Biochemist: The target is an MGS-like domain-containing protein, and its site is a surface of helices and loops mixing hydrophobic and charged residues.

Target sequence: MKRAILSVWDKAGLVEFARELAGLGFELVSTGGTARALAQAGLPVTNVSDVTGFPEILDGRVKTLHPAIHGGILARREPAHLDELARHGIAPVDLVVCNLYPFEATIAKPGVTLDEVIEQIDIGGVTLLRAAGKNYAGVAVVVDHADYATVLGELRRDGAVSLATRQRLAVKAFQHTAHYDAAISGYLATALK

Starting minibinder, 63 residues with two helices: GSSDELLDEYERFMRGEIAYLQALLDALRRRGAPPRLIRAVARGLREFQAMFRYWREQRAAAQ

Here is the predicted structure of the unmutated complex.
């Protein structure tokens, strides 16, 4: 069983992508609004709280920090790490699908309040992306729904996402988190009202 | 040894994330950021620290 973690703000193409992943034998692990959207589409979704045994808090944003999730993301795909995962009952994570709230576009809108912006800050999602990007040798990290077709094509053809594609995806993920962090810092100067 | 190498790597990763959040929080405070933004980041930092502390306690009890 391959494992995918899905936590996205932008749900464009998500249900179709997740359905294809399920058909390819992926366990779909998700939380919050993403999990609700997948469940409403009739997909078999494992909630993060069921993997960790922790109650869902803040729509599950921070529960992905648990070693039962992050251990599977960080593990090198070598016998020593895989045996260690197995000893702790942790499944390896093959795919992380995560994109963050479009903070810059939102703060540009007239009438946006600080409370609305604060509600959309996703510290757990940023950490999830950095962990997955760090381990591109074993994990495909997808931040851009435009990449779903490429990922599916490689999975269907080869049963895995190629190293070259994982490297490209990791670069996009680190760019996404850097852009997101810069927007939070920049918004600070404009939200002093 | 190598039997705990992954869990050691998890601890190092989490320490790095906590340090990053602490630095962000410090920067927001120095700039006089809105109190609600500071509190939201501080809450996230406390949740990271609580998760990490809980896990370290579980790991120590299993040793």
């Amino acid at each position: 069983m391959k494992r995918a973690i899905l936590s996205v703000w932008d749900k464009a193409g998500l249900v179709e992508f997740a359905r294809e992943l399920a058909g390819l034998g992926f366990e779909l692990v998700s939380t919050g609004g993403t999990a609700r959207a997948l469940a409403q589409a009739g997909l078999p979704v494992t909630n993060v709280s069921d993997v960790t045994g922790f109650p869902e808090i803040l729509d599950g944003r921070v529960k992905t920090l648990h070693p039962a999730i992050h251990g599977g993301i960080l593990a090198r795909r070598e016998p020593a790490h895989l045996d260690e995962l197995a000893r702790h009952g942790i499944a390896p994570v093959d795919l992380v699908v995560c994109n963050l709230y479009p903070f810059e576009a939102t703060i540009a809108k007239p009438g946006v309040t600080l409370d609305e912006v604060i509600e959309q800050i996703d510290i757990g999602g940023v950490t999830l992306l950095r962990a997955a990007g760090k381990n591109y040798a074993g994990v495909a990290v997808v931040v851009d729904h435009a990449d779903y077709a490429t990922v599916l094509g490689e999975l269907r053809r080869d049963g895995a996402v190629s190293l070259a594609t994982r490297q490209r995806l990791a670069v996009k993920a680190f760019q996404h988190t850097a852009h997101y962090d810069a927007a939070i810092s920049g918004y600070l100067a404009t939200a002093l009202k | 040894g190598s039997s705990d190498e992954l869990l050691d790597e998890y601890e190092r990763f989490m320490r790095g994330e906590i340090a990053y959040l602490q630095a962000l929080l410090d920067a927001l405070r120095r700039r006089g950021a809105p109190p609600r933004l500071i509190r939201a980041v501080a809450r996230g930092l406390r949740e990271f620290q609580a998760m990490f502390r809980y896990w370290r306690e579980q790991r120590a009890a299993a040793q």

Structural biologist: Every structure and binding outcome we discuss is computed, not measured.

Biochemist: How does the first trial, E to R at binder position 47, affect the bound state?

Structural biologist: It is predicted to be greatly destabilised. E47, on helix 2, rests against target V62, while the variant has no reliable placement. Reversing the charge near target R61 may be responsible.

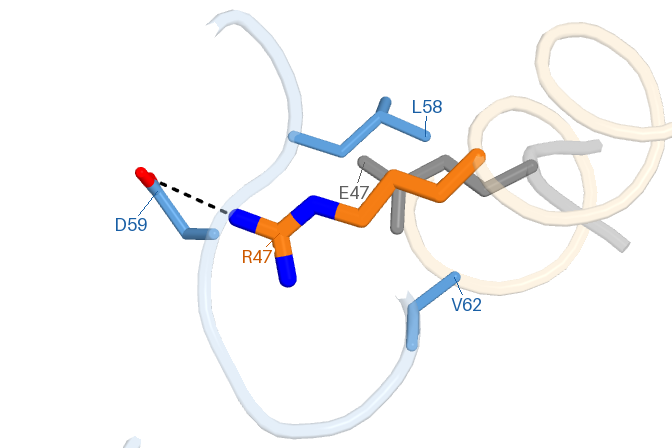
E to R at position 47, with the old side chain gray, the new one orange and target L58, D59 and V62 blue. The close-ups each come from a single predicted structure, whose polar contacts are dashed; a bond that most other predictions lack is treated as absent in the text.

Biochemist: What happens with Y to E at position 54?

Structural biologist: Predicted binding deteriorates sharply. Binder Y54 lies against target F54, and a carboxylate is probably a poor substitute for that aromatic contact.

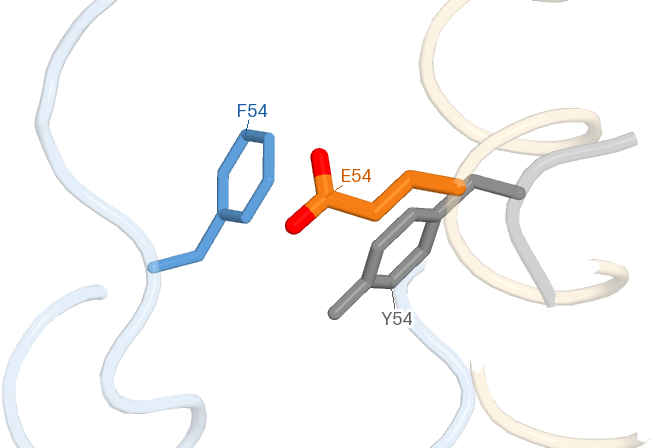
Y to E at position 54, beside target F54.

Biochemist: Is combining S to R at position 3, E to L at 5, L to F at 7 and L to Y at 37 an improvement?

Structural biologist: No, a large predicted step backward. Leucine cannot keep binder E5's salt bridge to target R76, and tyrosine may crowd target I118 and L188, but no single mutation can be blamed.

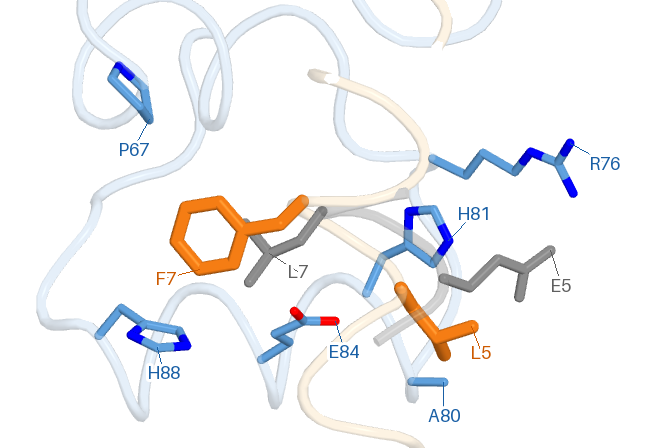
E to L at position 5 and L to F at 7, with target R76, E84 and H88.

Biochemist: Is binding lower or higher after D to L at position 4?

Structural biologist: Much lower, by prediction. D4, in the binder's opening loop, sits near the like-charged target E84, so removing its charge might seem helpful. The contacts don't explain this result.

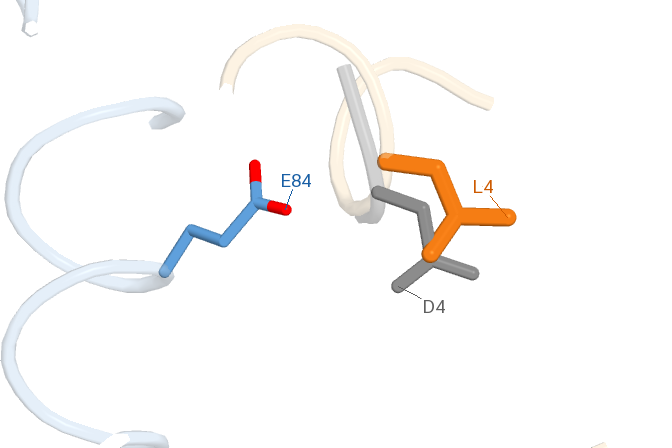
D to L at position 4, near target E84.

Biochemist: How does S to E at position 3 affect the complex?

Structural biologist: The modelled complex is destabilised. Both residues make a backbone hydrogen bond to target R87, leaving the cause unclear.

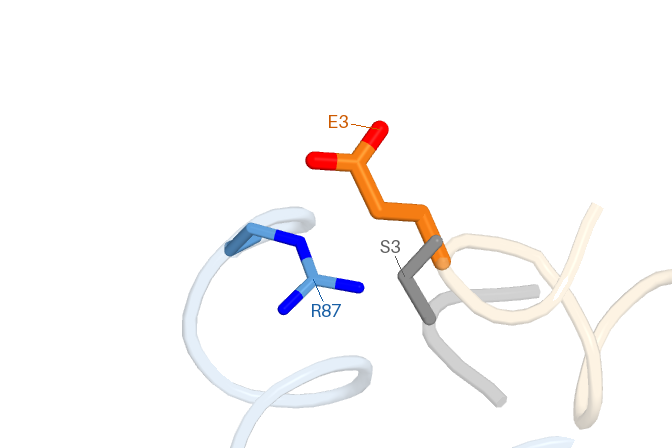
S to E at position 3, near target R87.

Biochemist: What happens with E to V at position 17 plus F to M at 48?

Structural biologist: Binding is expected to deteriorate badly. On helix 1, E17 hydrogen-bonds to target T127 and pairs with R130; valine can do neither. Binder F48's ring, against target L65, I123 and T127, also goes, so either loss could matter.

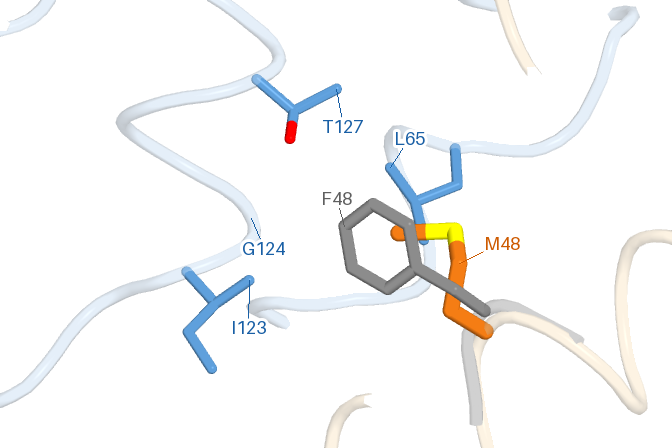
F to M at position 48, overlaid on the earlier design's pose, with target L65, I123 and T127.

Biochemist: Does E to Q at position 9 improve on the incumbent?

Structural biologist: No, it is computed to be far worse. Binder E9 forms salt bridges with target R76 and K134. Glutamine is similar in size but neutral, suggesting that the charge matters.

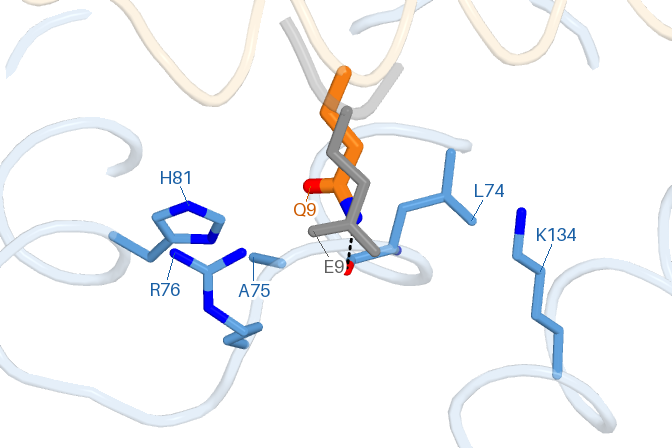
E to Q at position 9, with target R76 and K134.

Biochemist: Is binding lower or higher after E to D at position 9 and M to N at 51?

Structural biologist: Far lower in the prediction. Aspartate keeps the charge but may not reach those partners, while polar asparagine may poorly replace binder M51 against target F54, L65 and H66.

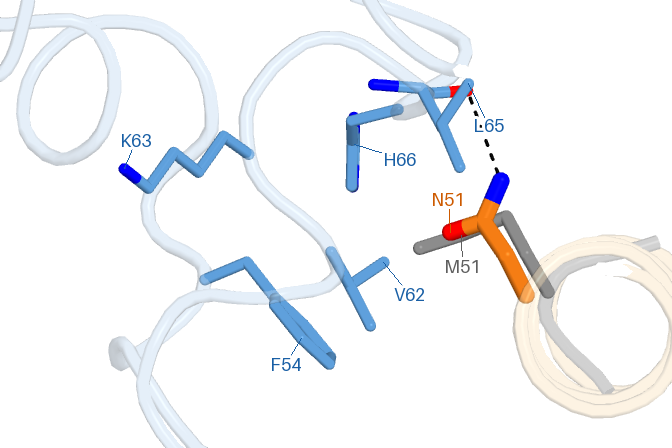
M to N at position 51, with target F54, L65 and H66.

Biochemist: What is the impact of D to E at position 4, Y to M at 10, F to Y at 13 and L to M at 37?

Structural biologist: Strong predicted destabilisation. Binder Y10 hydrogen-bonds to target L65's backbone, which methionine's side chain cannot replicate. Binder F13 nestles against target L74, T127 and A131, where an added hydroxyl may not fit. The four effects can't be separated.

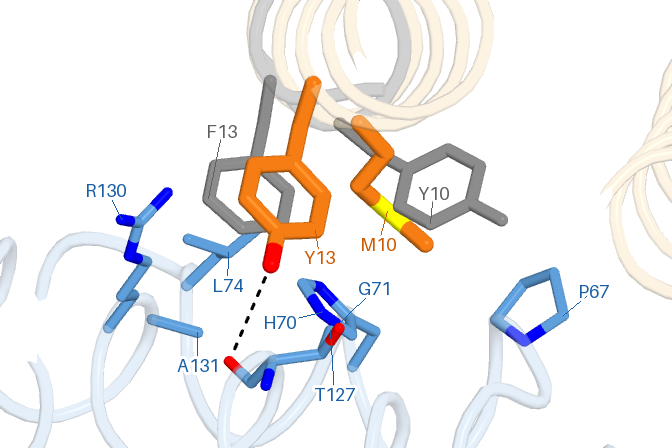
F to Y at position 13 and Y to M at 10, with target H70, L74 and T127.

Biochemist: What happens with Y to K at position 10, A to Y at 33, F to Y at 48 and W to T at 55?

Structural biologist: Modelled binding falls steeply. Binder Y10 and W55 both touch target P67, so losing their rings plausibly uncovers that patch, though the other mutations may contribute.

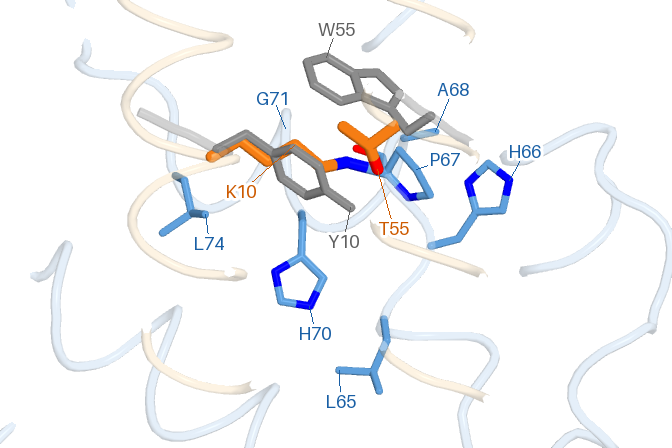
Y to K at position 10 and W to T at 55, with target L65, P67 and H70.

Biochemist: Is L to S at position 37 with F to K at 48 an improvement?

Structural biologist: No, a major predicted setback. Binder L37 covers target I118 and L188, and binder F48 covers target L65 and I123. Small, polar serine and charged lysine probably suit these greasy surfaces poorly.

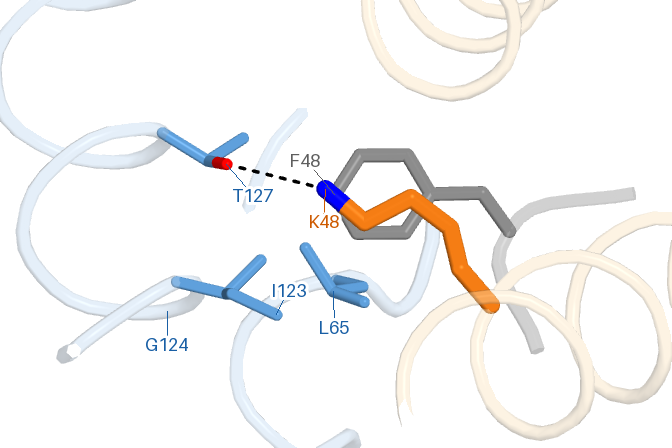
F to K at position 48, with target L65, I123 and T127.

Biochemist: Is binding lower or higher after D to E at position 4, L to E at 7, P to K at 34 and M to Y at 51?

Structural biologist: Much lower, as computed. With no dependable placement, I can only suggest causes: an acid at position 7 near target E84, lost proline packing against target L114 and L192, or crowding at position 51. The starting design remains the incumbent.

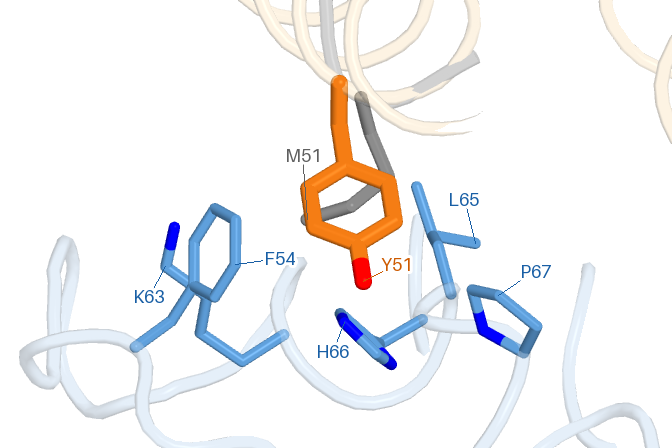
M to Y at position 51, overlaid on the earlier design's pose, with target F54, L65 and H66.

Biochemist: How do L to W at position 7 and F to H at 48 affect the bound state?

Structural biologist: It is predicted to be stabilised, and both carry forward. Binder L7 contacts target E84 and H88; the larger W7 hydrogen-bonds to both and also reaches P67, G71 and I90. Binder H48 keeps phenylalanine's packing partners and adds a hydrogen bond to target T127. Either mutation could drive the gain, which comes despite lost backbone hydrogen bonds from the binder's opening loop.

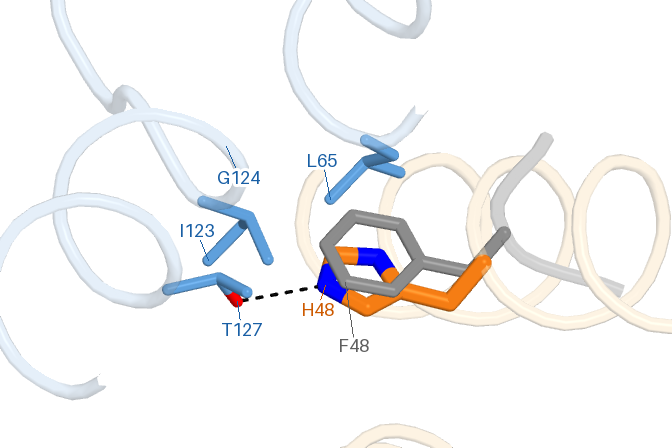
F to H at position 48, with target L65, I123 and T127.

Biochemist: What happens when this incumbent carries Y to R at position 20?

Structural biologist: Predicted binding improves, so the mutation stays. On helix 1, tyrosine's hydrogen bond to target D181 gives way to a salt bridge, which presumably outweighs placing arginine beside the positive target R130. Binder F13 also gains contact with target K134.

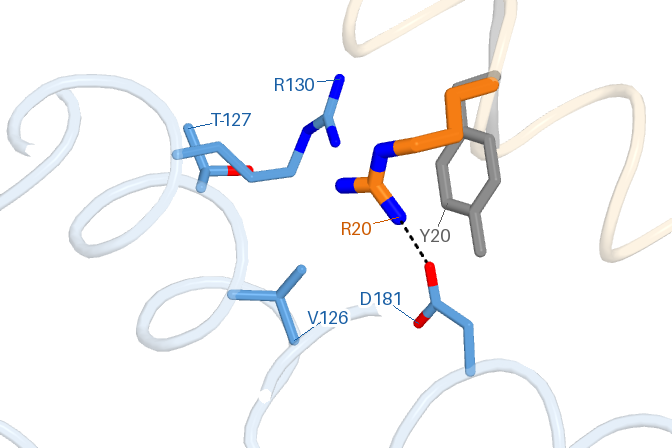
Y to R at position 20, with target R130 and D181.

Biochemist: Is D to E at position 4, E to P at 5, R to K at 31 and A to K at 40 an improvement?

Structural biologist: Yes, a predicted improvement, and the new incumbent. Binder E4 gains a backbone hydrogen bond to target H81. Position 5 gives up its salt bridge to target R76, while binder E9 picks one up. Binder K31 keeps a hydrogen bond to target S185's backbone and adds a backbone hydrogen bond with K193. Binder K40, though near the positive target R61, lies against I118 and I121, whereas alanine only grazes that surface. No mutation earns the credit alone.

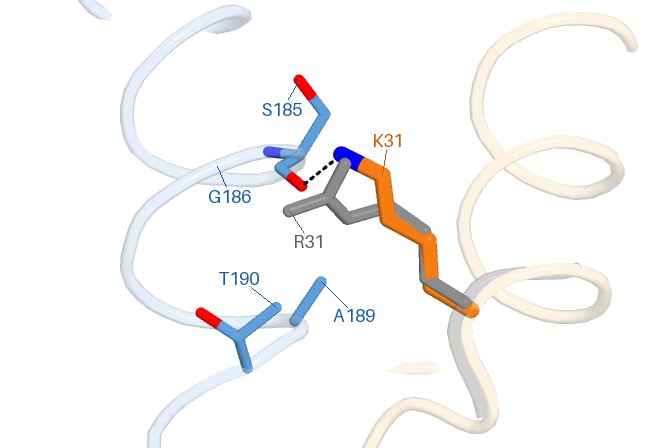
R to K at position 31, with target S185 and A189.

Biochemist: Is binding lower or higher after L to I at position 21 and L to M at 28?

Structural biologist: Neither; predicted binding is essentially the same, so the incumbent stays. Position 21 still touches target I123, and position 28 keeps target I184 while trading A189 for S185. These look like comparable hydrophobic side chains.

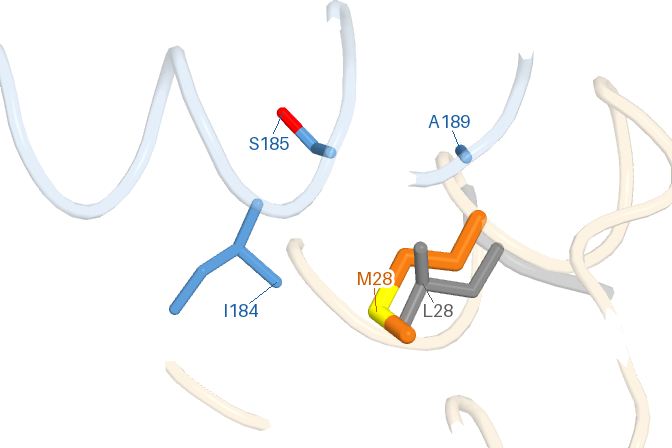
L to M at position 28, with target I184, S185 and A189.

Biochemist: Which design is best overall?

Structural biologist: The one carrying E4, P5, W7, R20, K31, K40 and H48, predicted to bind far better than the start, with a confidently modelled interface: GSSEPLWDEYERFMRGEIARLQALLDALRRKGAPPRLIRKVARGLREHQAMFRYWREQRAAAQ

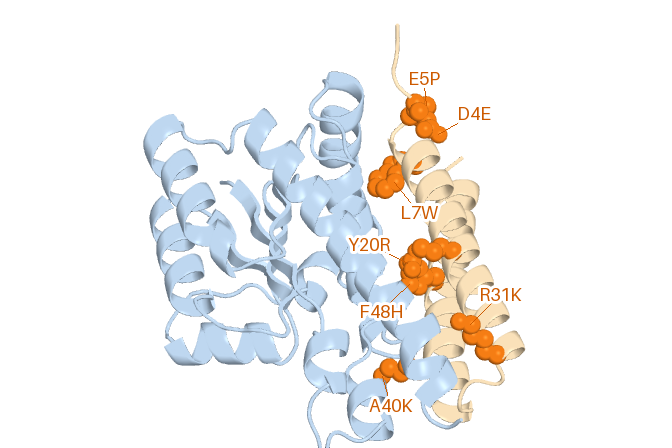
The final complex, with the target pale blue, the binder pale orange and side chains that differ from the start as orange spheres.

Biochemist: What does this target want from a binder?

Structural biologist: The predictions favor broad hydrophobic coverage, with rings that also hydrogen-bond at binder positions 7, 10 and 48, aromatics at 13, 54 and 55, and nonpolar chains at 6, 21, 28, 37 and 51. They also favor matched charges: glutamate at 9 for target R76 and K134, glutamate at 17 for target R130, and arginine at 20 for target D181.

Single mutations argue against neutralising position 9, reversing the charge at 47, or putting glutamate at 3 or 54 or leucine at 4. Stripping rings or putting charges on the hydrophobic patches also looks unfavorable, though most of that evidence comes from combined mutations.